The target was pseudoazurin from Campylobacterales.

Target sequence: MTTKNLLALAFLAACSLAFAKDYEIKMLNKGAEGPMVFEPAFVHIQPGDTITFVATDPTHNARSVVIPAGAEKFQTPQTMMRNKGEKFTIKPNKEGVYVYECIPHTPMGMVGIFQVGKATNAAAINDGIFKQPKAKERLNKYIQQIKK

Starting minibinder sequence: QDLFDRLLEKMEGMSEEDALRYVRRFFARNPNRTEKMQAISAYQYIMAAKGDSERGKEIAQELLEQQ

Predicted starting complex, target first:
């Protein structure tokens, strides 16, 4: 390998590392879609990126319901339900689709999806994940955004 | 928020049956939709704290369907 080829390879690797991103998801009493929402309700990230839940309004939490094989479950701390502005960050490195809920507000449709890389478990993602009609309705809208 | 906290404080320490009875009495006063949602939210918090979040969601769905 020539000296120029080694420098080009090192530059490309450094640029890849510099592009890790954090994605904020707000927990809201009212958003564009109606009451009790995560915004954005769907986000597509890459392995190495982070997701930060923000208690923009109190009374909300986020708990994983469906995760890819080998992924870690998550739940926001109880303190976020009462502490406006509190943040909680996760680093979901396993590729696949993650479905989560706000425990008290699932009956009102407060659910969300994020996708890490490839949708490895897409076949497991359907509205049967939730029993509540409003949660099914919203989940079905977000499923359409899953990237193949 | 203020309503959620006030309702939660009132229902803390109640049994699941008494908390549900309290929420149904609150609904009988014909509160607005936002107030009904906050009452359901406080009830759900209580049910989750008691380890019965899935039953709480079933009951919350029934309350929402009665509107």
């Amino acid at each position: 390998m020539t000296t120029k080829n080694l420098l080009a390879l090192a530059f490309l690797a450094a640029c890849s590392l510099a592009f890790a991103k954090d994605y904020e998801i707000k927990m809201l009493n009212k958003g564009a879609e109606g009451p009790m929402v995560f915004e954005p309700a769907f986000v597509h990230i890459q392995p190495g990126d982070t997701i930060t839940f923000v208690a923009t309004d109190p009374t909300h939490n986020a708990r994983s319901v469906v995760i890819p094989a080998g992924a870690e479950k998550f739940q926001t701390p109880q303190t976020m339900m009462r502490n406006k502005g509190e943040k909680f960050t996760i680093k979901p490195n396993k590729e696949g689709v993650y479905v989560y809920e706000c425990i008290p507000h699932t009956p009102m449709g407060m659910v969300g999806i994020f996708q890490v890389g490839k949708a490895t478990n897409a076949a497991a993602i359907n509205d049967g994940i939730f029993k509540q009609p409003k949660a099914k309705e919203r989940l079905n809208k977000y499923i359409q955004q899953i990237k193949k | 928020q203020d309503l959620f906290d006030r309702l939660l404080e009132k229902m803390e320490g109640m049994s699941e049956e008494d908390a549900l009875r309290y929420v149904r009495r609150f609904f009988a006063r014909n509160p607005n939709r936002t107030e009904k949602m906050q009452a359901i939210s406080a009830y759900q918090y209580i049910m989750a704290a008691k380890g019965d979040s899935e039953r709480g969601k079933e009951i919350a769905q029934e309350l929402l369907e009665q509107q």

All structures here were predicted, and the effect of each mutation was judged from the modelled interface, not measured.

## Variant 1: K57R

K57R gave a poorer predicted binder than the starting design, which served as the template. Lys57, on binder helix 4, had formed a salt bridge with target Glu101 and rested against Thr106 and Pro107, close to the positive charge of Arg63. The variant could not be placed reliably on the target. Arginine keeps the charge, so its bulkier end group may have fitted badly beside Arg63.

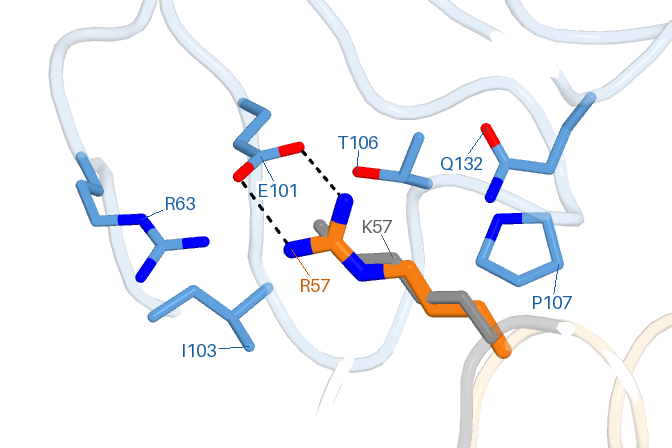
K57R near target Arg63, Glu101, Thr106 and Pro107, with the old side chain in gray, the new one in orange and target residues in blue. Only one of the repeated predictions is pictured each time, with dashes for its possible hydrogen bonds; a bond that most other predictions lack is treated as absent in the text.

## Variant 2: E54K and K57Q

Computed binding went down with E54K and K57Q. In the template, binder Glu54 paired with target Arg63 and binder Lys57 with target Glu101, although each also lay near a like charge. Reversing one charge and removing the other probably spoiled this pairing, but the modelled complex was too uncertain to show it, and the two effects could not be separated.

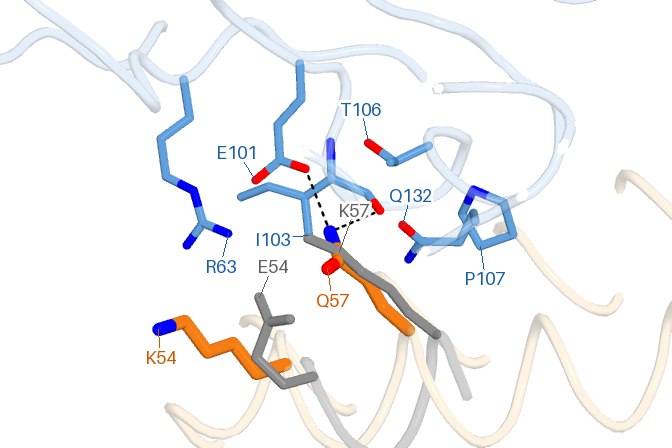
E54K and K57Q, with target Arg63, Glu101, Thr106 and Pro107.

## Variant 3: A48Y

A48Y made a far better predicted binder. Ala48, on binder helix 3, had only grazed target Ile103. The tyrosine packed against target Gln78, Met81, Ile103 and Pro104 and hydrogen-bonded to Gln78, apparently filling a largely nonpolar site that a methyl group left open.

Elsewhere, binder Gln44 gained a hydrogen bond to the backbone of target Pro104, while binder Met37 and Lys57 lost contact with target Met36 and Thr106, respectively. This variant became the template.

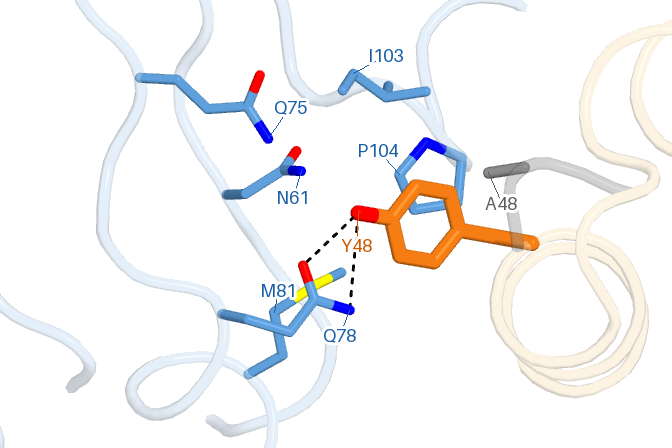
A48Y among target Gln78, Met81, Ile103 and Pro104.

## Variant 4: Q44A and Y45P

Together, Q44A and Y45P sent computed binding sharply down. Binder Ala44 still touched target Pro104, but lacked the glutamine's hydrogen bond and its contact with target His105. Binder Tyr45 had lain against target Thr59, Met81 and Arg82 in this template, whereas proline hardly reached Gln78 and Met81. Proline also has no backbone amide hydrogen and may have distorted helix 3. This variant alone could not assign the loss to either mutation.

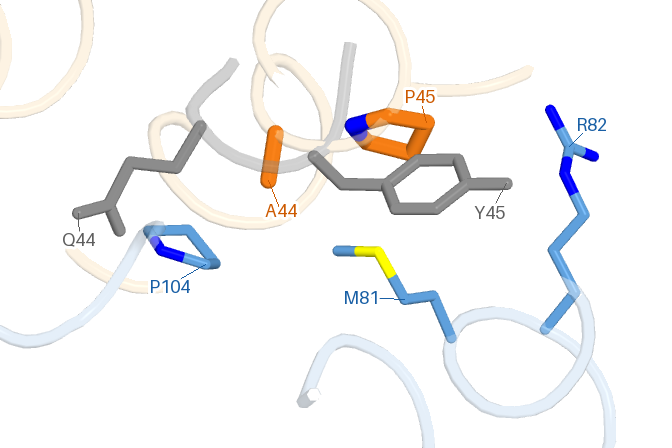
Q44A and Y45P with target Met81, Arg82 and Pro104, the old binder superimposed on the new pose.

## Variant 5: F4L

The F4L variant was a poorer predicted binder. Phe4, on binder helix 1, had packed against target Thr59, while leucine made only a glancing contact with target Asn29. The lost packing was the visible difference, though it was not necessarily the cause.

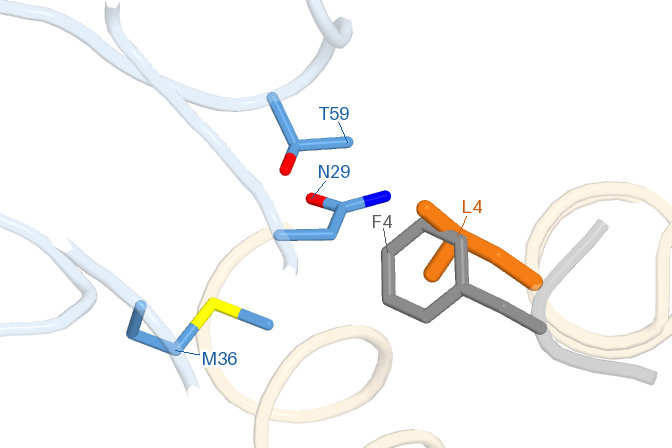
F4L beside target Asn29, Met36 and Thr59.

## Variant 6: Y45A

With Y45A, computed binding fell steeply. The binder's ring had covered target Thr59, Met81 and Arg82, and alanine merely brushed Thr59 and Pro104. On helix 4, binder Gln61 gained contact with target Pro133, and binder Leu64 came away from target Met108. Since alanine suits a helix well, the loss pointed to the missing tyrosine side chain more than to a damaged backbone.

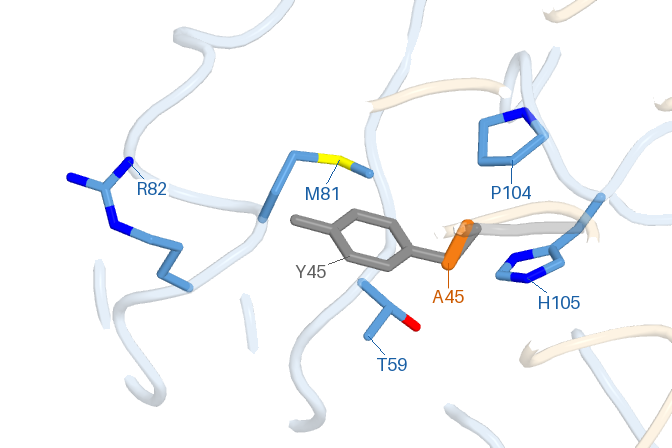
Y45A with target Thr59, Met81, Arg82 and Pro104.

## Variant 7: E12R

E12R produced a much poorer predicted binder. Glu12, in a binder loop, had been just within reach of target Arg82, and arginine found no lasting partner. Binder Gln44 picked up a contact with target Pro107. Repulsion between the two arginines was plausible, but the contacts did not account for so large a drop.

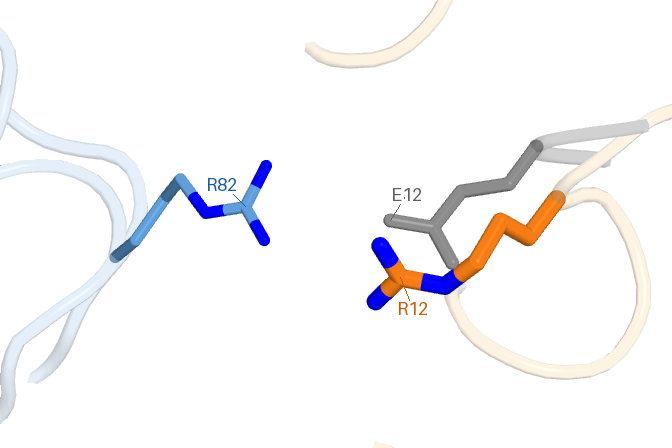
E12R and target Arg82.

## Variant 8: E54F

Computed binding went far down with E54F. In this template, binder Glu54 had no stable contact with the target. Phenylalanine only skimmed target Lys131, and binder Phe4 gained contact with target Asn29. These small shifts explained little, though trading a charge for a poorly buried hydrophobic ring may have been costly.

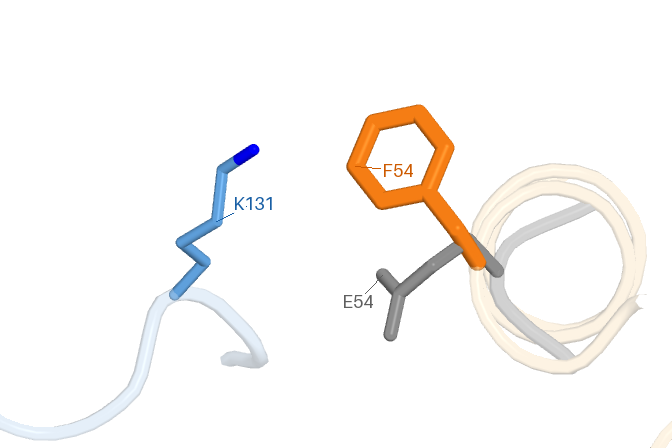
E54F and target Lys131.

## Variant 9: S41N and Q44W

The variant carrying S41N and Q44W was a far poorer predicted binder. On binder helix 3, Ser41 had sat against target Met36 and shared a backbone hydrogen bond with target His105. Binder Gln44 had touched target Pro104 and His105 and bonded to the Pro104 backbone. No dependable arrangement of the two chains emerged for the variant. Both replacements were larger, suggesting crowding where the helix ran close to the target, but neither was tested alone.

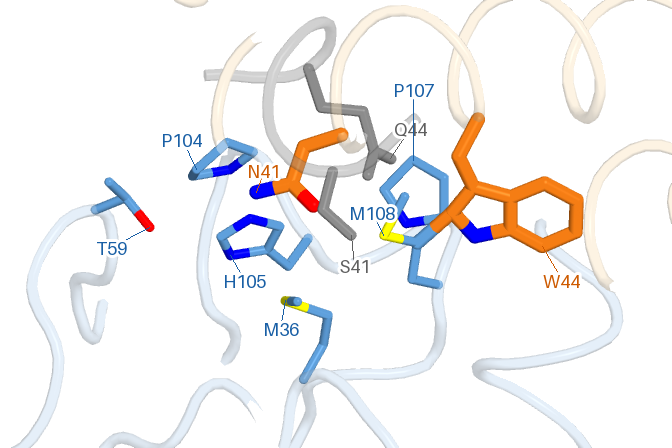
S41N and Q44W, with target Met36, Pro104, His105 and Met108.

## Variant 10: Y48F

Y48F lowered computed binding. Binder Phe48 kept the packing against target Gln78, Met81, Ile103 and Pro104, but without a hydroxyl it lost the hydrogen bond to Gln78. This close comparison suggested that the tyrosine's polar tip added something beyond what its ring supplied.

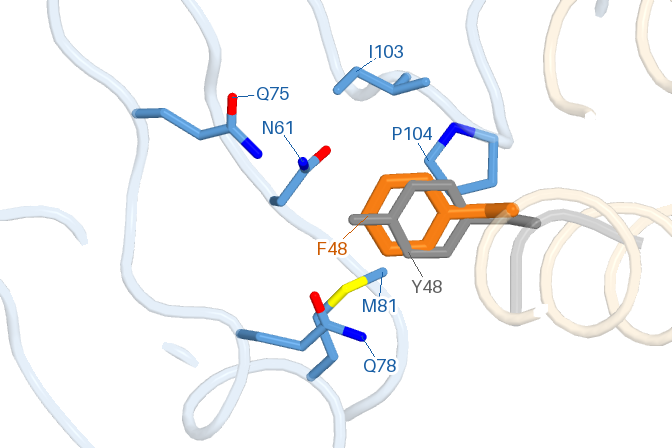
Y48F among target Gln78, Met81, Ile103 and Pro104.

## Variant 11: Y48D and Q61F

Combining Y48D with Q61F gave a much poorer predicted binder. Binder Asp48 hydrogen-bonded to target Gln75 and still met Ile103, but gave up Gln78, Met81 and Pro104. Binder Phe61 leaned on target Gln132, where the glutamine had made only faint contacts. Binder Glu54 regained its salt bridge with target Arg63, near the like charge of Glu101, and binder Lys57 left target Pro107.

A short, charged side chain was probably a poor substitute for the ring at position 48, although a cost from Q61F could not be excluded.

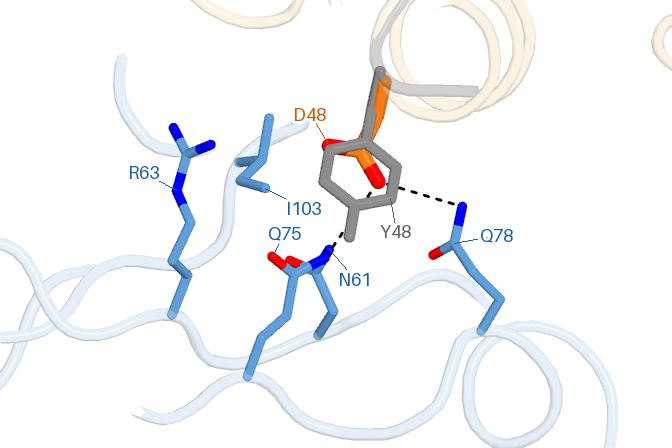
Y48D with target Gln75, Gln78 and Ile103, the old binder superimposed on the new pose.

## Variant 12: E12D

E12D left computed binding essentially unchanged, and the template was kept. Binder Asp12 lost the marginal contact with target Arg82. Binder Gln61 gained packing with target Pro133, while binder Leu64 lost it with target Met108. Set beside E12R, this suggested that charge mattered more than reach at this loop position.

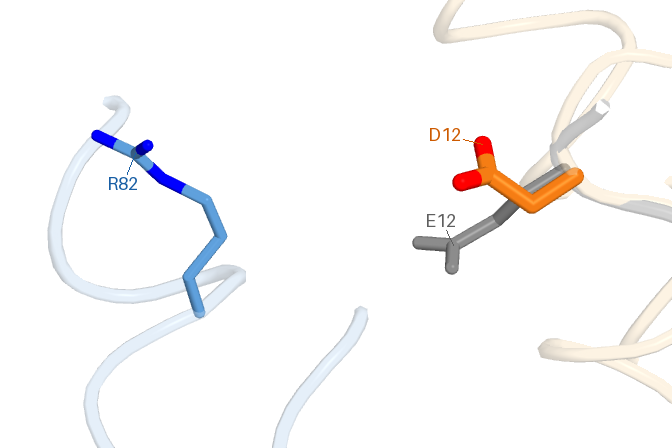
E12D and target Arg82.

## Variant 13: Y48R

A large fall in computed binding followed Y48R. The prediction offered no trustworthy placement of the binder, so new contacts could not be read. A flexible, charged arginine was presumably ill suited to replace the tyrosine against target Met81, Ile103 and Pro104, even though it can donate hydrogen bonds. Size alone did not seem to satisfy this site.

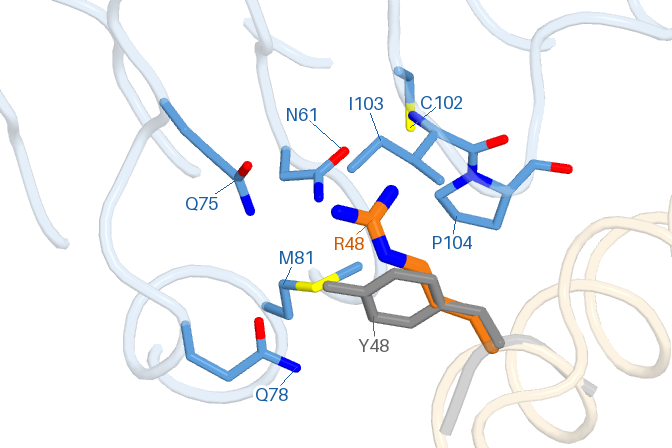
Y48R with target Gln78, Met81, Ile103 and Pro104, the variant superimposed on the template's pose.

## Variant 14: F4V

With F4V, computed binding stayed about level, and the mutation was not carried forward. Like leucine before it, valine at binder position 4 lost the packing against target Thr59 and only just reached target Asn29. The contacts did not explain why valine was tolerated and leucine was not, but the phenylalanine ring appeared to be dispensable.

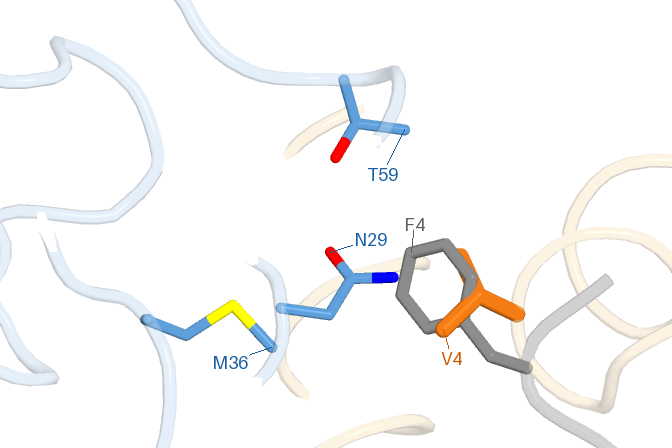
F4V beside target Asn29, Met36 and Thr59.

## Variant 15: R21A and T34D

Computed binding went up with R21A and T34D. Position 21, on binder helix 2, had no consistent contact with the target before or after. On helix 3, Thr34 had also lacked a partner, but Asp34 formed a salt bridge with target Lys30. That pair was the likeliest explanation, though both mutations made the binder more negative and neither was isolated. Both were carried into the new template.

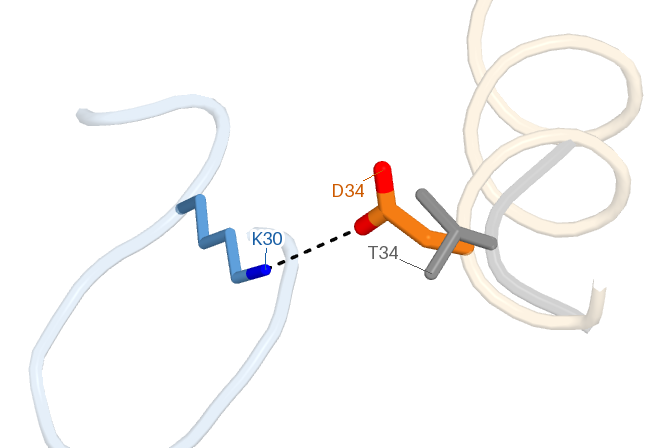
T34D and target Lys30.

## Variant 16: Q44A

Q44A on its own yielded a better predicted binder. Binder Ala44 stayed against target Pro104, while giving up the hydrogen bond to its backbone and the contacts with target His105 and Met108. Binder Ala60 gained packing with target Pro107. Binder Glu12 lost a salt bridge that it made with target Arg82 in this template, and binder Met37 and Lys57 parted from target Met108 and Ile103, respectively.

These changes, mostly losses, did not readily explain the gain. A small, helix-favoring residue may have let helix 3 settle more comfortably. The result also pointed to Y45P as the trouble in variant 4, although the templates differed. Q44A was kept.

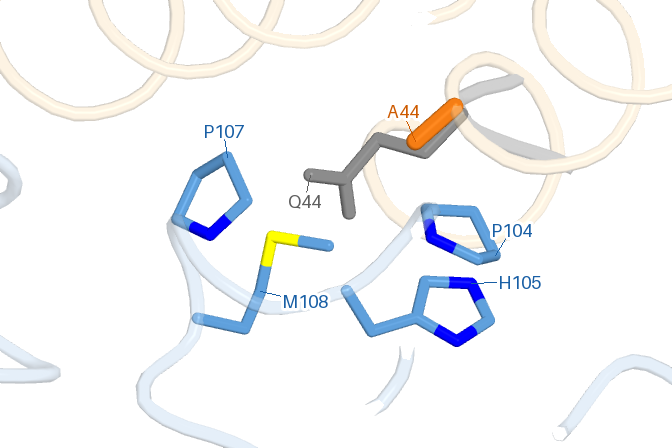
Q44A with target Pro104, His105, Pro107 and Met108.

## The resulting design

Variant 16 was the best design overall. It carried R21A, T34D, Q44A and A48Y, had a confidently modelled interface, and was a far better predicted binder than the starting design.

Final sequence: QDLFDRLLEKMEGMSEEDALAYVRRFFARNPNRDEKMQAISAYAYIMYAKGDSERGKEIAQELLEQQ

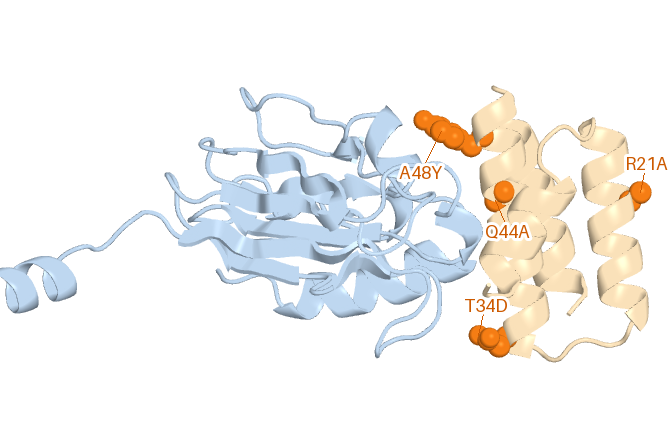
The whole final complex, with the target in pale blue, the binder in pale orange and the side chains that differ from the start as orange spheres.

## What the predictions favored

The predictions favored an interface built around two tyrosines on binder helix 3. Tyr48 packed against target Gln78, Met81, Ile103 and Pro104, and in the final design it hydrogen-bonded to both Asn61 and Gln78. Its ring and hydroxyl both seemed useful. Binder Tyr45 covered target Thr59 and Met81, and cutting it back to alanine was very costly.

Earlier along that helix, small side chains were favored: Ala44 against target Pro104 and, less certainly, Ser41 beside target Met36 and His105. An acidic residue at binder position 34 complemented target Lys30, though its benefit was seen only alongside R21A. On helix 4, lysine was preferred to arginine at position 57. Binder Ala60 and Leu64 provided nonpolar cover for the patch formed by target Pro107 and Met108, but were never varied. Binder position 4 accepted phenylalanine or valine, while leucine fared worse.

Within the binder, the predictions argued against charged residues at position 48, alanine or proline at 45, and added bulk at 41 and 44 together. They also favored keeping positions 12 and 54 acidic, since arginine at the first and phenylalanine at the second each sharply reduced computed binding despite making little contact with the target.